The binder covers a stretch of beta sheet on the autoproteolytic subunit of translesion error-prone DNA polymerase V, where exposed strand backbone runs beside a patch of aromatic and other nonpolar side chains. This 93-residue minibinder pairs a short strand with the sheet and rests its second and third helices alongside.

The target sequence: MATFSAFENPAQDFITSRIDLNELLAPNQNSIYYFKAAGECMIEGGISEGDLLVVDSSLNPEHGCIVIAVVEAEFIVRQLHLHPVVQLTPLNVKFKPIIIANEDTLDIFGVVTFIIKSAK

The starting binder: DEEVERLIRRLERRTSDRRMVRRLRALFRIAQRRLRGEPLDDEGRAEPLAAQRFRDDMFGFVLALLLNAAVASSDEEARALYERARDRYRRAL

Predicted structure:
Amino acid sequence: MATFSAFENPAQDFITSRIDLNELLAPNQNSIYYFKAAGECMIEGGISEGDLLVVDSSLNPEHGCIVIAVVEAEFIVRQLHLHPVVQLTPLNVKFKPIIIANEDTLDIFGVVTFIIKSAK
Amino acid sequence: DEEVERLIRRLERRTSDRRMVRRLRALFRIAQRRLRGEPLDDEGRAEPLAAQRFRDDMFGFVLALLLNAAVASSDEEARALYERARDRYRRAL
């Protein structure tokens, strides 16, 4: 009885061949998180209100990365600058950076690897 | 929460993985803020979506529970997820 479904599995495999966005966006799904951006502090970096951010928590953050950081128990999205001083920098001239005086208090949740926008 | 802080200090003594310790501390604090009902701040927020996959490893499971507590639609669900995360973390140590 179970053997009848085995003949259909190869054809089902061929029919279900599709682009898998998880393979493209999240090659290590154990470290990938999704965030919705709020506000306009990153607009000059191409991140608008409501954009979907693909975040990889396994990457080591480097200077210039767009990161999800934790500040005062809240997730924020900023560009990380490591020199000349450590700061979380908005990509909008209307907003001020957050200066990190002690690098041990810098809390990066993950690196934003993709920004996904609705075209509508 | 005094118990969570004690448990975090125990982890700090047992591992050199400082990024994991900071991430756990941060997520506990974010979930606690949700449970206190404190208003979120303004510009530049990133709102997580609920974790759809729970990791097999010991601390990945706790992280997913805390993330889901932070975004839970009801206070009752948020508290249940938070307590489950704390209890699992206690057992992991």
């Amino acid at each position: 009885m179970a053997t009848f479904s085995a003949f259909e599995n190869p054809a089902q495999d061929f029919i279900t061949s599709r682009i898998d966005l998880n393979e493209l966006l999240a090659p290590n799904q154990n470290s990938i998180y999704y965030f919705k951006a709020a506000g306009e502090c990153m607009i000059e970096g191409g991140i608008s209100e409501g954009d979907l951010l693909v975040v990889d928590s396994s990457l080591n953050p480097e200077h210039g990365c767009i990161v999800i950081a934790v500040v005062e128990a809240e997730f924020i999205v900023r560009q990380l600058h490591l020199h000349p001083v450590v700061q979380l920098t908005p990509l909008n001239v209307k907003f001020k950076p957050i200066i990190i005086a002690n690098e041990d208090t810098l809390d990066i949740f993950g690196v934003v690897t993709f920004i996904i926008k609705s075209a509508k | 929460d005094e118990e969570v802080e004690r448990l975090i200090r125990r982890l700090e003594r047992r591992t050199s993985d400082r990024r994991m310790v900071r991430r756990l501390r941060a997520l506990f604090r974010i979930a606690q803020r949700r449970l206190r009902g404190e208003p979120l701040d303004d510009e530049g927020r990133a709102e997580p979506l609920a974790a759809q996959r729970f990791r097999d490893d010991m601390f990945g499971f706790v992280l997913a529970l805390l993330l889901n507590a932070a975004v839970a639609s009801s206070d009752e669900e948020a508290r249940a997820l938070y307590e489950r995360a704390r209890d699992r973390y206690r057992r992991a140590l």

Every complex here is a computed model, and every binding outcome is a prediction drawn from those models. Each candidate mutates the running best binder and is compared with it.

Is predicted binding lower or higher after Ile30Val and Leu49Val? Higher. On the second helix, the smaller Val30 keeps the target's Ala73 and Phe75 but lets go of Val70. Just past the binder's strand, Val49 retains the backbone bond to target Tyr34 and adds packing against Phe35. That may explain the gain, though neither mutation is tested alone. Both carry forward.

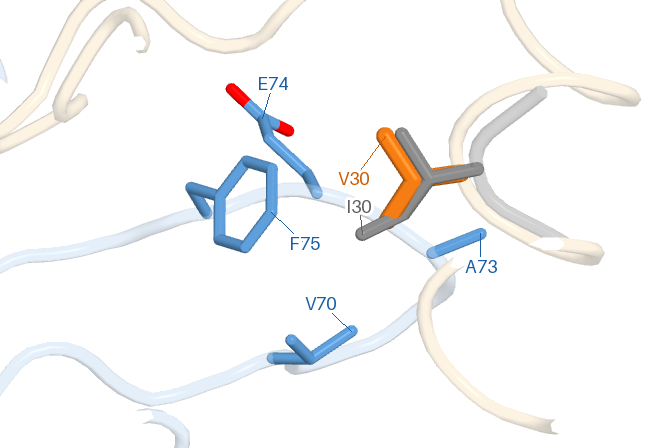
Ile30Val near target Val70, Ala73 and Phe75, with the old side chain gray, the new one orange and target residues blue. Only one of the repeated predictions is pictured each time, with dashes for its possible hydrogen bonds; the text goes by what most predictions agree on, which may be fewer bonds.

Could Arg23Lys weaken the interaction? Unlikely; it is predicted to strengthen it. Like arginine, this second-helix lysine hydrogen-bonds to the target's Ser57 backbone and lies against Phe109, so its own contacts don't explain the gain. Elsewhere, binder Arg19 bonds to the backbone of target Leu59, and binder Arg45 meets target Glu74. The lysine stays.

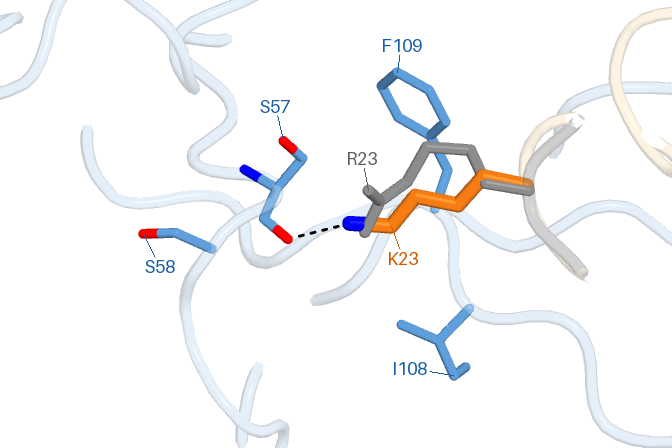
Arg23Lys beside target Ser57 and Phe109.

Is the binder improved by Leu27Asn and Leu63Phe? It appears not; predicted binding worsens sharply. Binder Leu27 had nestled against target Phe75 and Phe109, while Leu63, on the third helix, only grazed target Tyr33. The candidate cannot be placed reliably, but polar asparagine is plausibly a poor partner for those rings. Both mutations are dropped.

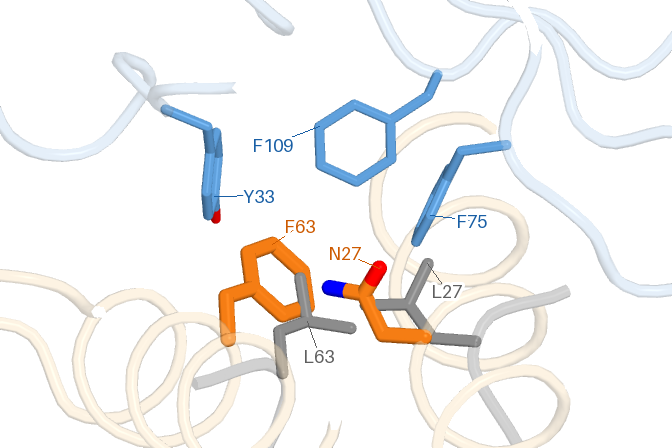
Leu27Asn and Leu63Phe with target Tyr33, Phe75 and Phe109.

Are Ala51Val and Ala64Asp predicted to strengthen or weaken binding? To strengthen it, by a lot. Neither alanine touched the target consistently. Now Val51, in the loop after the binder's strand, leans on target Tyr33, and Asp64 hydrogen-bonds to it from the third helix. Tyrosine offers both a nonpolar ring and a polar hydroxyl, which this pair seems to suit. Both join the running best.

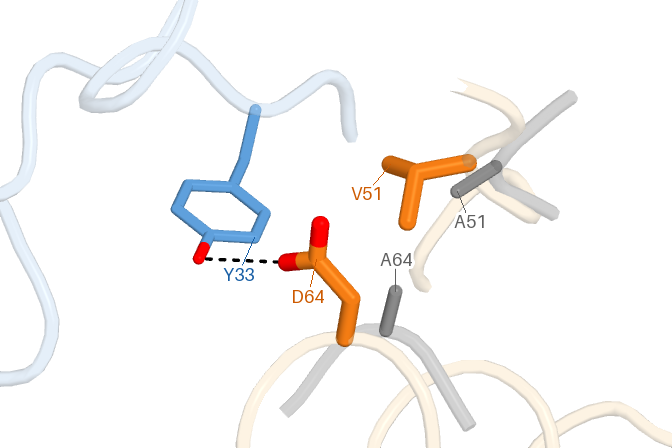
Ala51Val and Ala64Asp around target Tyr33.

How do Leu40Asn and Arg53Tyr rate as modifications? Neutral, the models suggest. In the binder's loops, Asn40 still touches target Glu74, while Tyr53 gives up arginine's contacts with target Gln29, Asn30, Ile32 and Tyr33. A new salt bridge from binder Asp42 to target Arg78 may help compensate. Neither is kept.

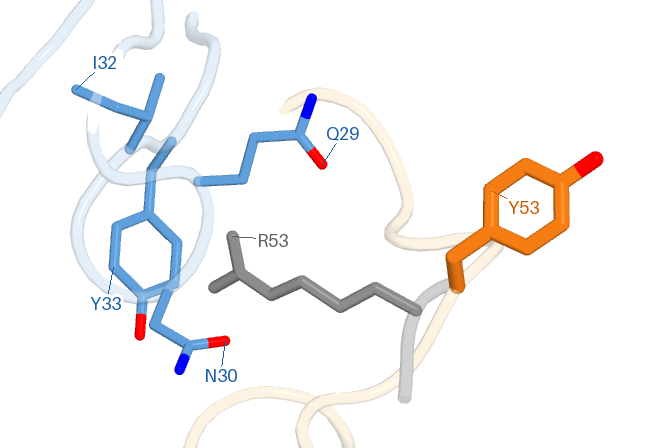
Arg53Tyr near target Gln29, Asn30, Ile32 and Tyr33.

Is predicted binding lower or higher after Phe54Arg and Arg55Gln? Neither; essentially the same. Loop position 54 only brushes target Asn30 either way, and glutamine at 55 reproduces arginine's packing and hydrogen bond to that residue's backbone, a job that needs no charge. The running best stands.

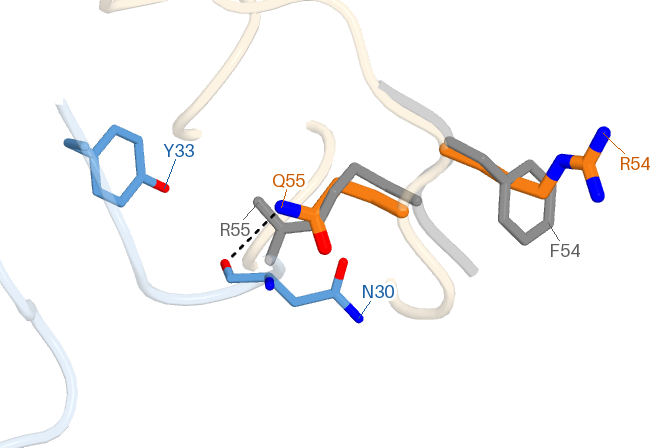
Phe54Arg and Arg55Gln near target Asn30 and Tyr33.

Could Asp41Ser and Ala46Pro weaken the interaction? Unlikely; it is expected to stay similar. Loop residue 41 bonds to target Glu74 through its backbone either way. In the strand, Pro46 adds packing with target Ile68 and Val77 but, lacking an amide hydrogen, loses the backbone bond to Phe75. Binder Gly44 loses its backbone bonds too, so gains and losses may cancel. Neither mutation is retained.

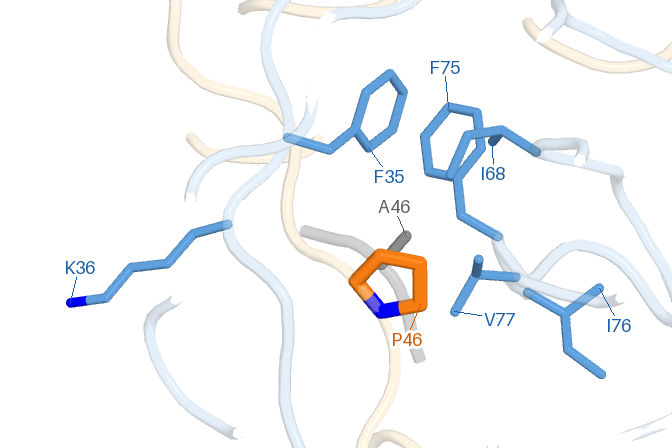
Ala46Pro among target Phe35, Ile68, Phe75 and Val77.

Is the binder improved by Glu47Leu and Asp64Met? It appears not; modeled binding is far worse. Leu47 preserves the strand's backbone pairing with target Lys36, but Met64 loses the hydrogen bond to target Tyr33 and finds no lasting contact instead. An uncompensated loss at that tyrosine is a possible cause. Both are discarded.

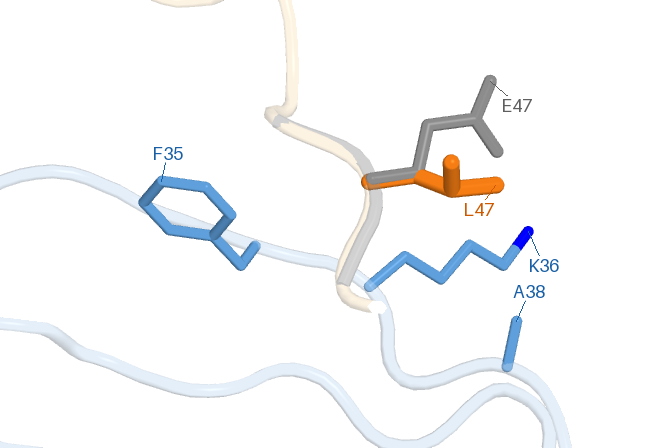
Glu47Leu beside target Phe35, Lys36 and Ala38.

Is Asn68Ala predicted to strengthen or weaken binding? To weaken it. Neither side chain at this third-helix position holds on to the target, so the effect is probably indirect: binder Arg53 loses its packing with target Asn30 and its bond to Tyr33, and binder Val30 slips off target Val70, a contact it had regained. Asparagine stays.

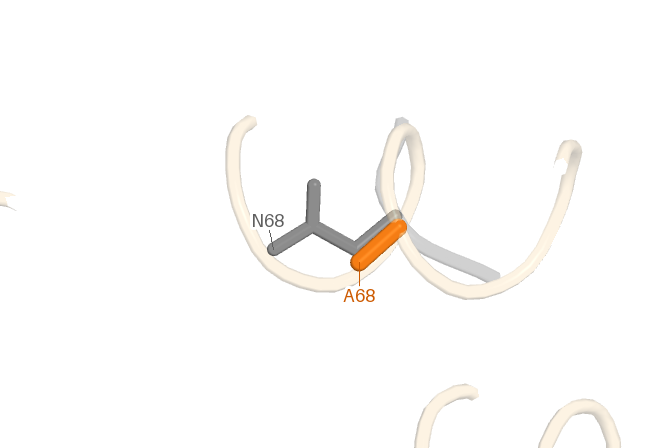
Asn68Ala, with no target residue close enough to draw.

How do Lys23Arg and Asp42Asn rate? Very harmful, by prediction. Arg23 lies against target Phe109 but lacks lysine's bond to Ser57, and binder Arg22 loses its bonds to the backbone of target Asp104 and Leu106. Loop residue 42 only skims the target in either form. Undoing the earlier lysine gain probably contributes, and neither mutation is kept.

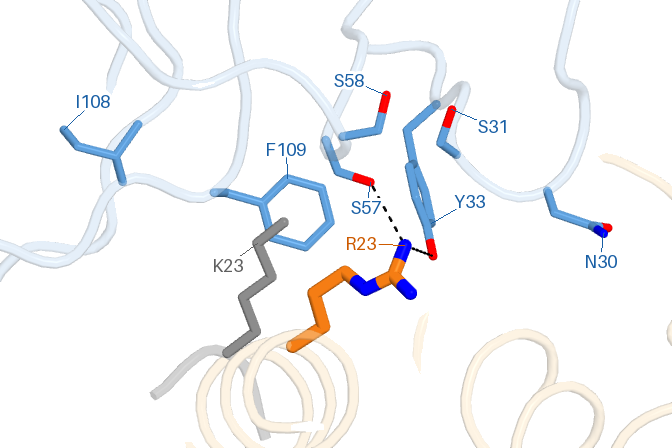
Lys23Arg near target Ser57, Ser58 and Phe109.

Is predicted binding lower or higher after Val30Ala and Gly44Leu? Much lower. Ala30 scarcely reaches the target patch of Val70, Ala73 and Phe75 that valine covered. At the start of the strand, Leu44 forfeits glycine's backbone bonds to target Ala38, Val77 and Arg78, perhaps because there is little room for a side chain. Either could be responsible, and both are dropped.

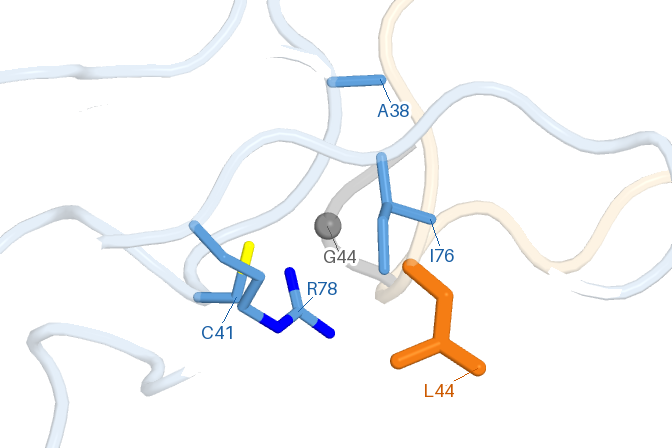
Gly44Leu among target Ala38, Cys41, Ile76 and Arg78.

Could Lys23Arg and Val30Ser weaken the interaction? Yes, it is predicted to weaken greatly. No dependable arrangement emerges, so the new contacts are unknown. The pair replaces the lysine bonded to target Ser57 and puts a small polar group where valine met nonpolar surface, both plausible costs. The running best is unchanged.

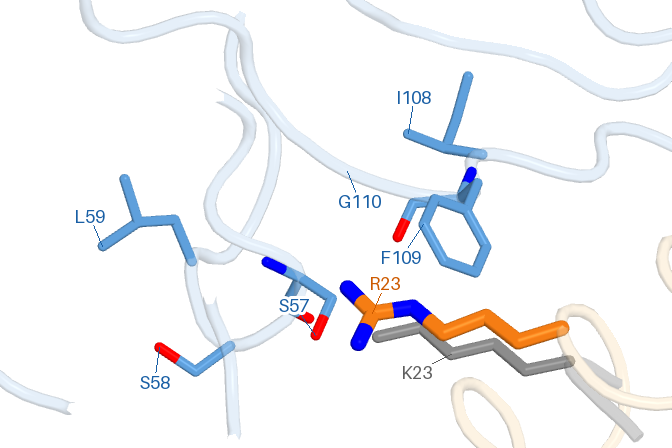
Lys23Arg near target Ser57 and Phe109, with the candidate laid onto the earlier design's pose.

Is the binder improved by Leu27Ile and Pro48Ser? It appears not; computed binding falls steeply. Leu27 had contacted target Phe75 and Phe109, and the strand's Pro48 target Phe35 and Phe75. The model is too uncertain to show new contacts, but isoleucine's different branching or the loss of proline's rigid ring could spoil the fit. Neither carries forward.

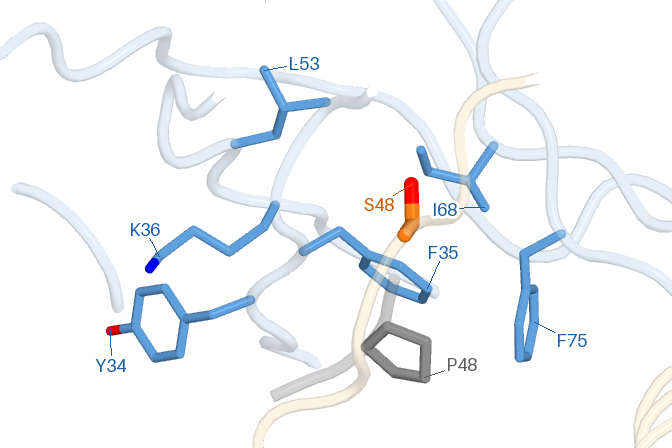
Pro48Ser near target Phe35 and Phe75, with the candidate overlaid on the earlier design's pose.

Is Asp41Gly predicted to strengthen or weaken binding? Neither; it stays about the same. The bond to target Glu74 comes from the binder's backbone, which glycine supplies as serine did, so the side chain seems to matter little. Aspartate remains.

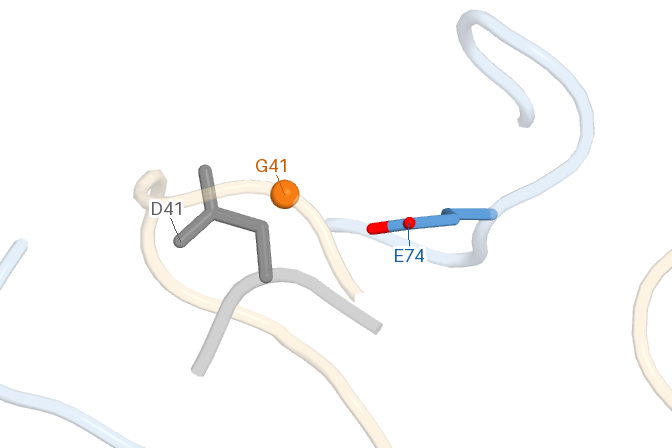
Asp41Gly beside target Glu74.

How do Glu43Pro and Phe59Asn rate? Beneficial, according to the prediction. Just before the strand, Pro43 keeps the contact with target Phe95 and gains backbone bonds with target Glu40 and Cys41, possibly by stiffening the loop in a suitable shape, although binder Gly44 loses some bonds. Third-helix position 59 has no stable target contact before or after, but could contribute indirectly. Both enter the running best.

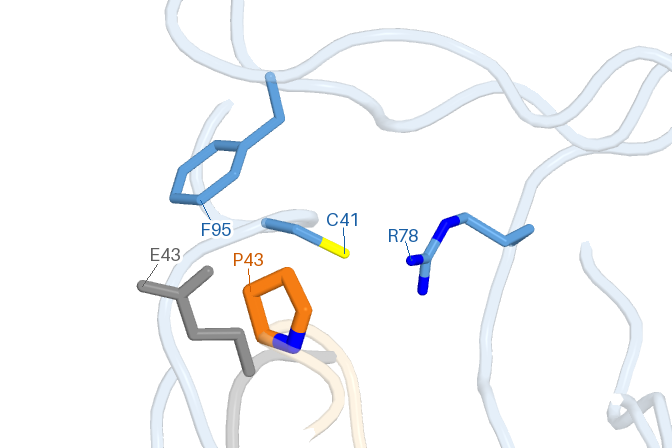
Glu43Pro with target Cys41, Arg78 and Phe95.

Is predicted binding lower or higher after Arg19Leu and Glu47Leu? Essentially the same. On the second helix, Leu19 abandons arginine's bonds to the backbone of target Ser57, Ser58 and Leu59. Leu47 stays paired with target Lys36 and adds packing against Ala38, perhaps offsetting that. This hints that Asp64Met drove the earlier drop, though the background differs. Neither mutation is adopted.

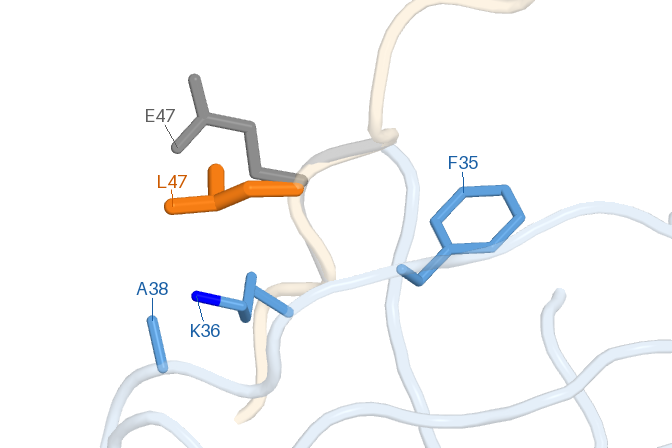
Glu47Leu alongside target Phe35, Lys36 and Ala38.

Could Val51Ile and Asp64Ile weaken the interaction? Unlikely; predicted binding stays similar. Ile51 still rests on target Tyr33, while binder residues 64 and 53 lose their hydrogen bonds to it. Binder Leu63 now packs against that tyrosine and binder Leu67 against target Phe75, so nonpolar contact may compensate as it did not with methionine. The pair is set aside.

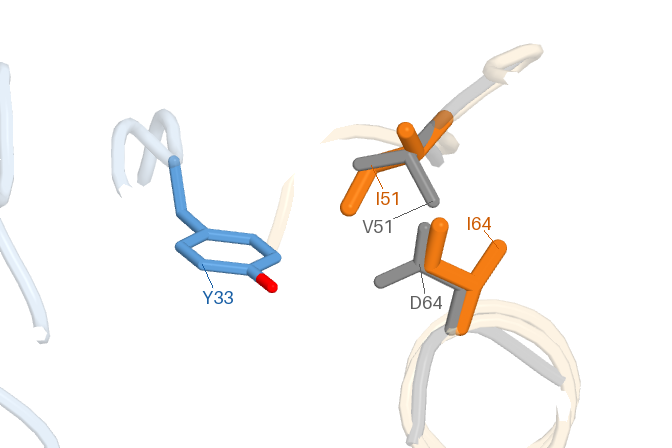
Val51Ile and Asp64Ile around target Tyr33.

The best design overall carries Arg23Lys, Ile30Val, Glu43Pro, Leu49Val, Ala51Val, Phe59Asn and Ala64Asp. Its interface is modeled with confidence, and it is predicted to bind far better than the start.

Its sequence: DEEVERLIRRLERRTSDRRMVRKLRALFRVAQRRLRGEPLDDPGRAEPVAVQRFRDDMNGFVLDLLLNAAVASSDEEARALYERARDRYRRAL

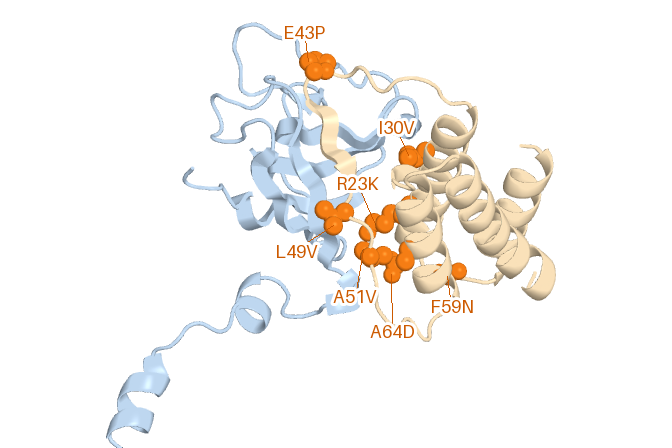
The final complex, with the target pale blue, the binder pale orange and the mutated side chains as orange spheres.

Against this target, the predictions favor a binder strand that pairs backbone to backbone with the sheet, with glycine at 44, proline at 43 and 48, and valine at 49. On the second helix, they favor nonpolar Leu27 and Val30 over the patch around target Phe75, and lysine rather than arginine at 23. Target Tyr33 appears best served by a branched nonpolar residue at binder position 51 together with a hydrogen-bonding aspartate at 64, though extra packing may stand in for that bond.

Binder positions 41 and 55 look tolerant, while Asn68 is worth keeping despite its lack of direct contact. The changes to avoid, with the caveat that each was tried only in a pair, are polar or differently branched residues at 27, smaller ones at 30, bulk at 44, serine at 48 and methionine at 64.